# Side-chain requirements of a nanobody interface with a WYL domain-containing protein

The target was a WYL domain-containing protein, or possibly one domain of it: MFNEKTIEKIRASIFIALGDKDFFTRSQLLEALNRTGLKISSSQFTRDVELLSQCNIKGFTHFKYDKGYDRKSCEAMIAYRSLATSRGRAQAVYHLNTIIDLLEDNDNEQRSDYTTIECEATTVC

The starting binder was a 116-residue nanobody (VHH): QVQLVESGGGLVRTGGSLRLSCAASGSLSGDLFFKWYRQAPGLQREWIATINDDGNTGYASSVEGRFTGSRENEETVYLYLNNLEPEDTAVYYCEVFDIRTLRSYWGQGTQVTVSS

Structure prediction before any mutation:
């Protein structure tokens, strides 16, 4: 269903967009998408947020009134947009939680259980 | 070994156009992500354009509508600079990013000078 190249591409997009930053405002995340070639309008961003909120996407937390997005929410948004751009919206929504799981498994910096970014700072990374 | 070569810079008059190119060669293991930056004298290097591995683009607001990035193939991209103004005078740099290894490589830069 998903090959290694698809996972690598999404991981790279997350890396390029977010760097080491753990929190983004709406405007910062829109600019991050622009910098990766995944630019969307402000209205499409809102639609993406509402969709991911409704679909029980792992790690996604929606903050009202442009209060911002934690790292996991940003990763979900970038993964969704990368998939939607390449495979279409229906395929992206259908597979997103599986992709998030694969991204976490493919992070071999450690196999510490649940693998938050901060856990990497305490392991040999 | 990876090498990155920018070319196409030069001297043009206000309103003129140039085409910059960036060609990557060497041991690259994945698909490539290209970014263009520029650095004017006395200023910090600024991101201006991205051409991702699918050929989709993003632009800084300072150049959007005037500059166009395109991908010729997996290892070569162009940046078309149109309606150039003296404020566009800078050294233009290409960064290539290998999506498999997460490594970046930089070129030496190509000078663009826009005269009044």
């Amino acid at each position: 269903m998903f090959n290694e190249k698809t996972i690598e591409k999404i991981r790279a997009s997350i890396f390029i967009a977010l760097g080491d930053k753990d929190f983004f405002t709406r405007s910062q995340l829109l600019e991050a998408l622009n910098r990766t070639g995944l630019k969307i309008s402000s209205s499409q961003f809102t639609r993406d947020v509402e969709l991911l909120s409704q679909c029980n996407i792992k790690g996604f937390t929606h903050f009202k009134y442009d209060k911002g997005y934690d790292r996991k929410s940003c990763e979900a948004m970038i993964a969704y947009r990368s998939l939607a751009t390449s495979r279409g919206r229906a395929q992206a929504v259908y597979h997103l939680n599986t992709i998030i799981d694969l991204l976490e498994d493919n992070d071999n910096e450690q196999r510490s259980d649940y693998t938050t970014i901060e856990c990497e700072a305490t392991t040999v990374c | 070994q990876v090498q990155l070569v920018e070319s196409g810079g030069g001297l043009v008059r206000t309103g003129g156009s140039l085409r910059l190119s960036c060609a990557a060669s060497g041991s690259l293991s994945g698909d490539l992500f290209f970014k263009w930056y520029r650095q004017a004298p006395g200023l910090q290097r600024e991101w201006i354009a991205t051409i991702n591995d699918d050929g989709n683009t993003g632009y800084a607001s300072s150049v959007e509508g005037r500059f166009t990035g395109s991908r010729e193939n997996e290892e070569t991209v162009y940046l078309y600079l149109n309606n150039l103004e003296p404020e566009d005078t800078a050294v233009y740099y290409c960064e290539v990013f290998d999506i498999r290894t997460l490594r970046s490589y930089w070129g030496q830069g190509t000078q663009v000078t826009v005269s009044s």

The site was largely helical. The binder's CDR3 lay against target A12, F15 and I16, its CDR2 hydrogen-bonded to the backbone of target N34, R35 and T36, and salt bridges reached target K5, E8, K9 and K39. All structures and effects on binding were computed rather than measured. Numbering is sequential along each chain and follows no antibody scheme.

## CDR1 and the surrounding loops

The first variant, F33H, replaced a CDR1 phenylalanine that rested on target I16 and T36. It probably improved binding, according to the model, and became the running best. Histidine kept the same partners, and binder N52 gained a hydrogen bond to the backbone of target G37. A smaller, more polar ring may have let CDR2 settle closer.

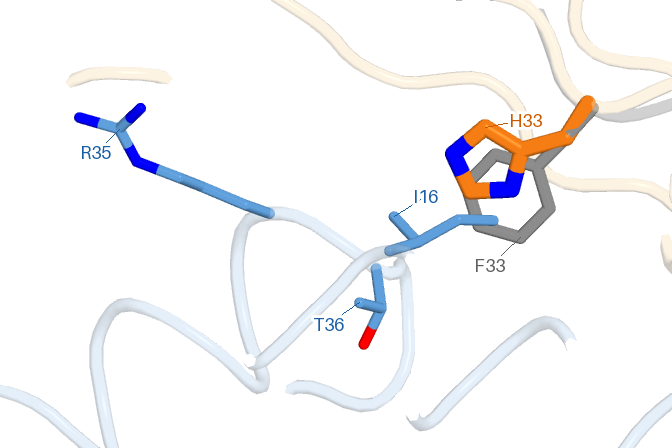
F33H beside target I16, R35 and T36, with the old side chain gray, the new one orange and target residues blue. Only one of the repeated predictions is pictured each time, with dashes for its possible hydrogen bonds; the text goes by what most predictions agree on, which may be fewer bonds.

K35Y+N56Q altered binder K35, which grazed target I16 and R35, and binder N56, which grazed target G37 and T85. Should both be made, the prediction ran, recognition would deteriorate sharply. No reliable complex emerged, and such marginal contacts did not explain the loss.

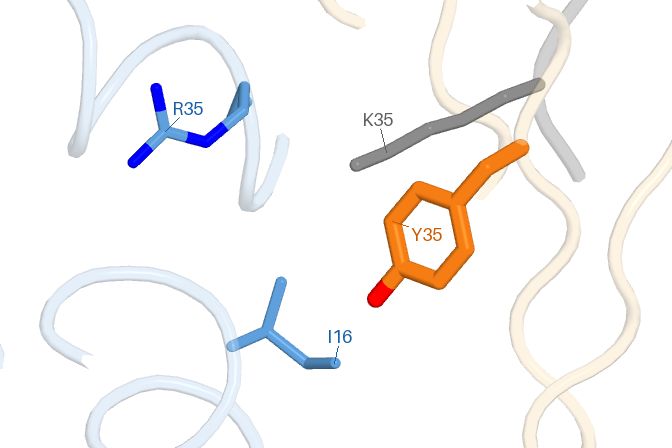
Binder mutation K35Y beside target I16 and R35.

In Y59L+L102I, the original tyrosine hydrogen-bonded through its backbone to target N34, and the leucine lay against target A12 and F15. Predicted affinity showed a steep decline from the running best. The binder could not be placed with confidence, and neither mutation could be blamed separately.

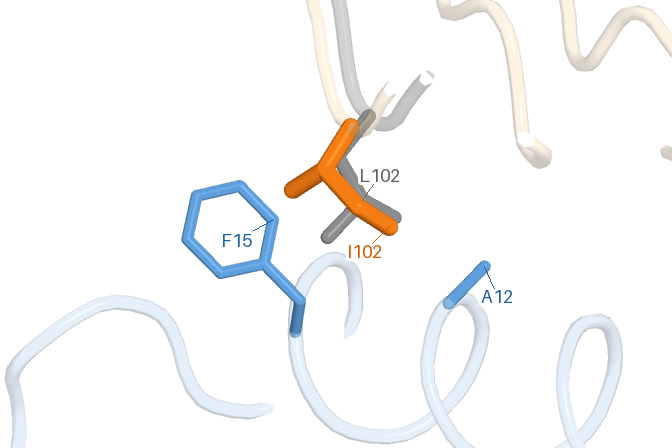
L102I with target A12 and F15.

D54S removed a CDR2 aspartate that formed a salt bridge with target K9. Modelled binding went up, and the mutation was carried forward alongside F33H. Serine only brushed the lysine. Because binder D31 and D53 also paired with it, the extra charge may have been dispensable or crowded by its acidic neighbours.

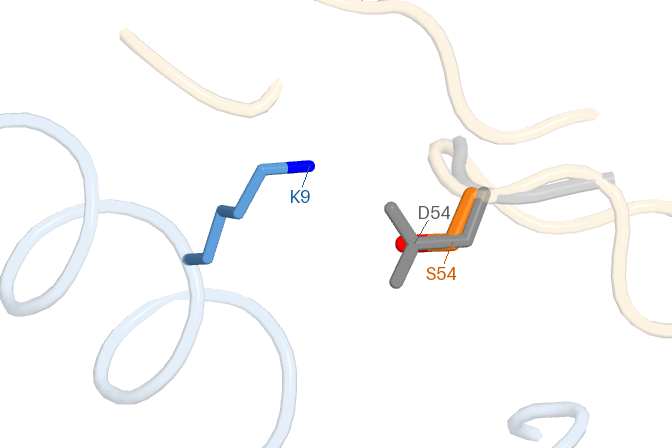
D54S next to target K9.

D31G deleted the CDR1 side chain that formed salt bridges with target K5 and K9. With this mutation, the binder's computed hold loosened greatly. Glycine made no stable contact, and binder R100 lost its packing against target E8. New contacts from binder T50 to target T36 and from binder N56 to target G37 did not compensate, suggesting that this aspartate anchored the loop.

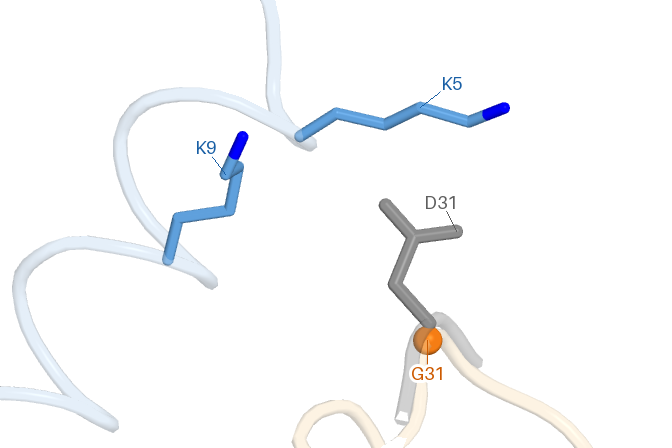
D31G with target K5 and K9.

H33F restored phenylalanine where histidine touched target I16 and T36, now in the presence of S54. In the calculations, it appeared to compromise binding severely. The ring kept its partners, and binder T50 and N56 gained contact with target T36 and G37, respectively. However, binder N52 lost its bond to target G37, again suggesting that histidine acted through CDR2.

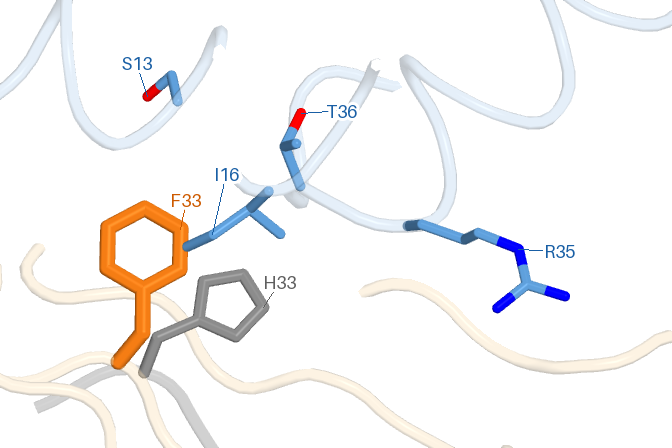
H33F among target S13, I16, R35 and T36.

## The hydrophobic face of the target helix

H33L+F97Y changed the same histidine together with the CDR3 phenylalanine that covered target F15 and I16. The pair probably impaired binding, by a large predicted margin, and yielded no trustworthy arrangement. Either losing the polar ring or bringing a hydroxyl to a nonpolar surface could have been responsible.

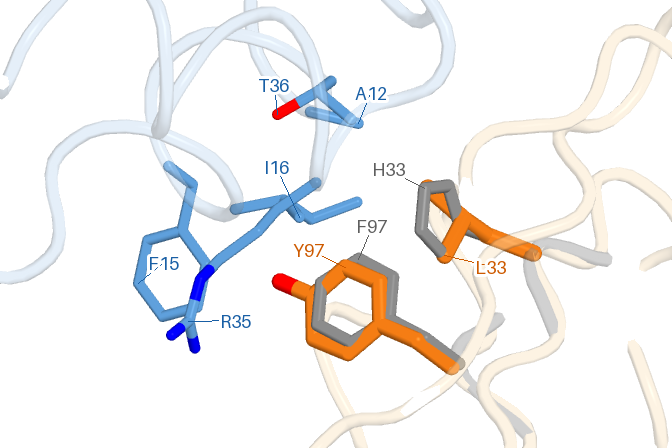
H33L+F97Y laid onto the earlier design's pose, with target A12, F15, I16, R35 and T36.

I99V shortened a CDR3 residue that leaned on target K9 and A12. Were it made, recognition was expected to deteriorate markedly. Valine touched the same residues, so the contacts offered no explanation, although one fewer carbon might have left a looser fit.

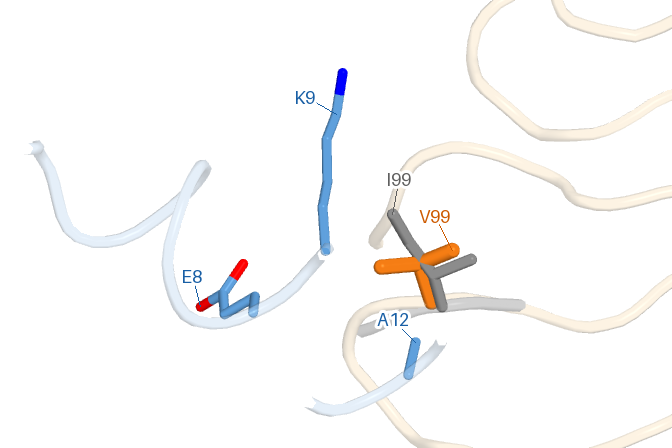
I99V near target E8, K9 and A12.

## CDR2 and the target backbone

T50Y+T57W replaced binder T50, which lay against target R35 and hydrogen-bonded to its backbone, and binder T57, which skimmed target G37. Computed affinity fell far below that of the running best. The model found no dependable binding mode, perhaps because one or both aromatic rings were too bulky for this close approach.

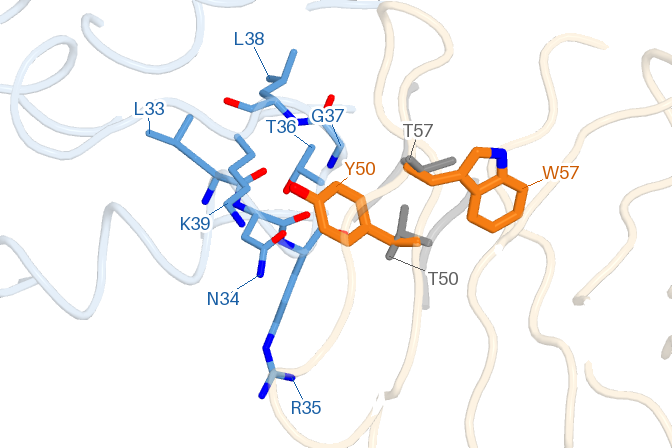
T50Y+T57W laid onto the earlier design's pose, along target L33 to K39.

N52Y exchanged the asparagine that hydrogen-bonded to the backbone of target T36 and G37. Predicted binding went down steeply, and the binder's position became uncertain. Tyrosine presumably could not reproduce the bonding geometry of a short amide.

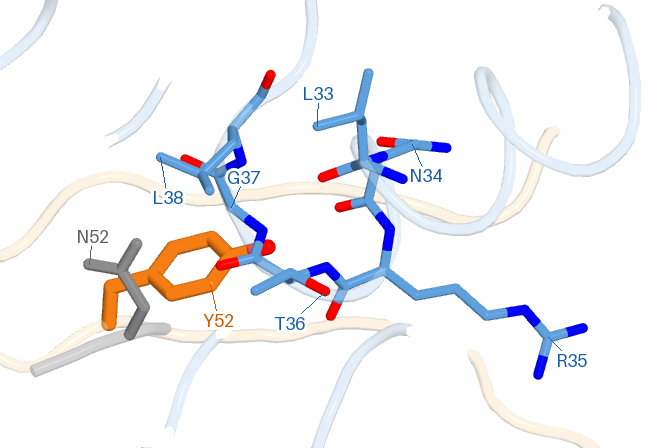
N52Y laid onto the earlier design's pose, along target L33 to L38.

N52Q kept the amide that had engaged this backbone but lengthened its stem by one methylene. The modelled hold on the target loosened drastically, with no well-defined complex. Together with the tyrosine result, this suggested that reach mattered here as well as chemistry.

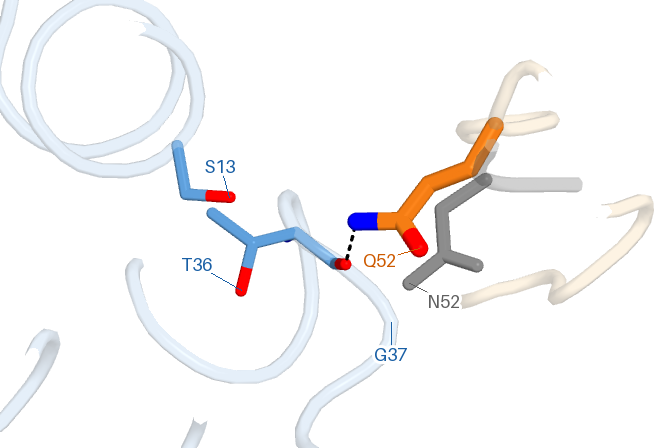
N52Q with target S13, T36 and G37.

## CDR3 and CDR2 across the site

L102V trimmed a CDR3 leucine that touched target A12 in the running best. By the model's account, it appeared to compromise binding badly. Valine had no persistent partner, binder N52 lost its bond to target G37, and binder R100 no longer packed against target E8. The shorter, β-branched side chain may have failed to reach the helix, unsettling the wider interface.

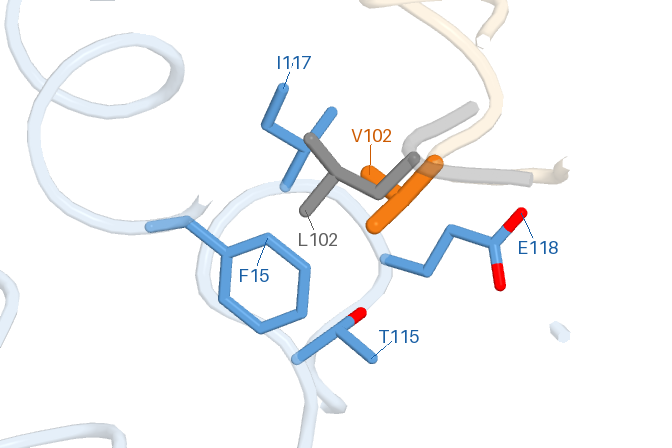
L102V with the old binder laid onto the new pose, showing target F15, T115, I117 and E118.

H33F+G58A combined phenylalanine at the contact with target I16 and T36 and alanine in place of a glycine that scarcely reached target N34 and G37. The prediction was that the pair probably impaired binding greatly. No reliable placement was found. Since H33F had been costly alone, the alanine's contribution remained unknown.

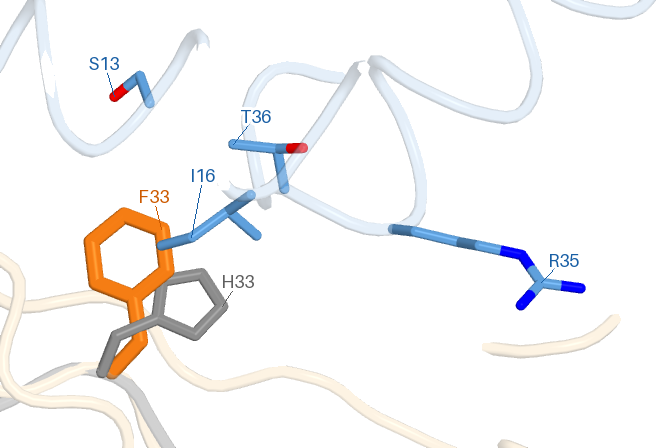
H33F with the variant laid onto the earlier design's pose, beside target S13, I16, R35 and T36.

T50D+R100K changed the threonine bonded to the backbone of target R35 and the arginine that lay along target E8 in a salt bridge. Should both be introduced, recognition was predicted to deteriorate severely. The complex was too uncertain to inspect. A carboxylate might be poorly accommodated against the target backbone, but the lysine could also have contributed.

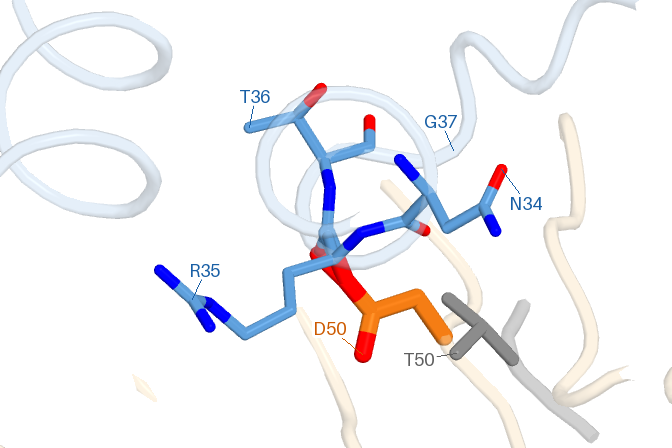
T50D beside target N34, R35, T36 and G37.

N56H+F97V replaced the asparagine in glancing contact with target G37 and T85 and the phenylalanine over target F15 and I16. Predicted affinity improved on the running best, and both mutations were kept. Binder H56 settled against target G37, V97 retained contact with target I16, and T50 gained contact with target T36. A smaller residue at 97 may have allowed closer seating, or histidine may have supplied better packing; neither was tested alone.

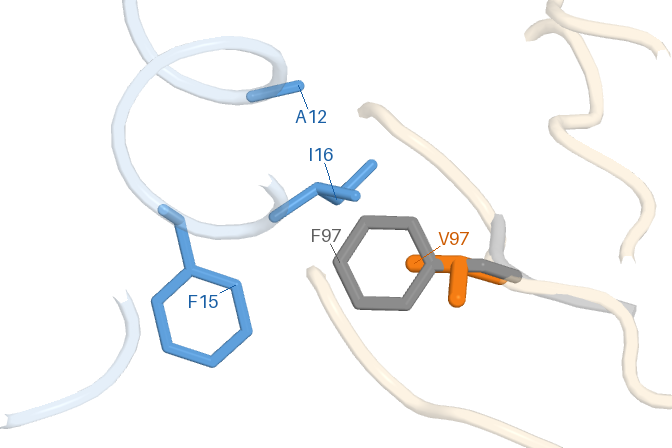
F97V with target A12, F15 and I16.

T50V substituted a methyl for the hydroxyl of a threonine that now rested on target R35 and T36 and bonded to the R35 backbone. Computed binding stayed roughly where it was, and the running best kept threonine. Valine preserved the packing without the hydrogen bond, implying that compact shape mattered more than polarity.

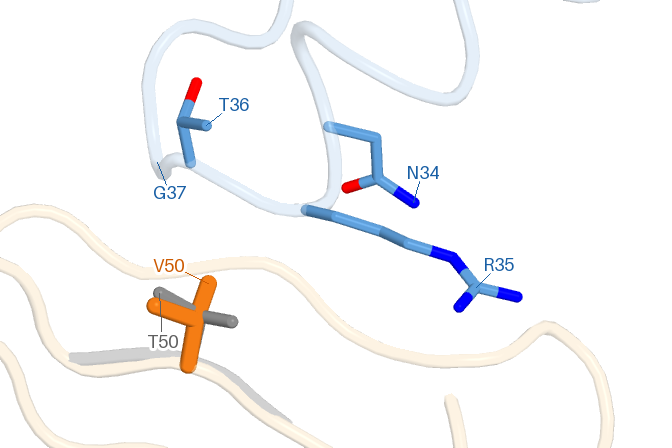
T50V beside target N34, R35, T36 and G37.

R100Y replaced the arginine that paired with target E8 but also sat near the like charge of target K5. With tyrosine, the binder's predicted hold loosened, and the mutation was not retained. The ring lay against both target residues, but this packing and the relief of repulsion apparently did not repay the lost salt bridge.

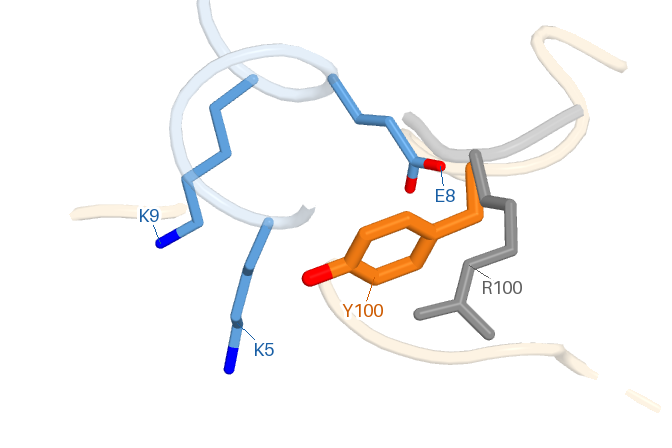
R100Y with target K5, E8 and K9.

## The interface as a whole

The best design overall carried F33H+D54S+N56H+F97V. Its interface was modelled with confidence, and it was predicted to bind far better than the starting nanobody.

Its sequence was: QVQLVESGGGLVRTGGSLRLSCAASGSLSGDLHFKWYRQAPGLQREWIATINDSGHTGYASSVEGRFTGSRENEETVYLYLNNLEPEDTAVYYCEVVDIRTLRSYWGQGTQVTVSS

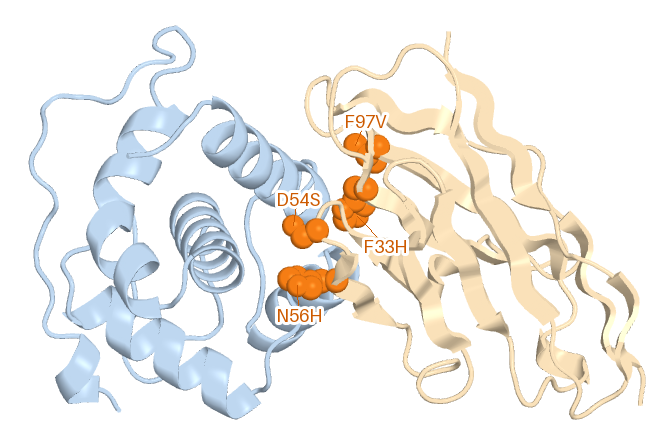
The final complex, with the target pale blue, the binder pale orange and side chains that differ from the start as orange spheres.

Against target N34 to G37, the predictions favored compact binder side chains: asparagine at 52 for backbone hydrogen bonds, threonine or valine at 50, and histidine rather than phenylalanine at 33. On the hydrophobic face formed by target A12, F15 and I16, they favored binder I99 and L102, while V97 was supported only in combination with H56. Binder W47, Y59 and E64 also contacted the target, although none was tested alone.

Useful charge depended on position. The predictions favored an aspartate at binder position 31 facing target K5 and K9 and an arginine at 100 facing target E8, but a neutral serine at 54, where neighbouring D53 already engaged target K9. They argued against lengthening residue 52, shortening 99 or 102, and removing the charges at 31 or 100. Less directly, through paired mutations, they also cautioned against a bulky or acidic side chain at 50.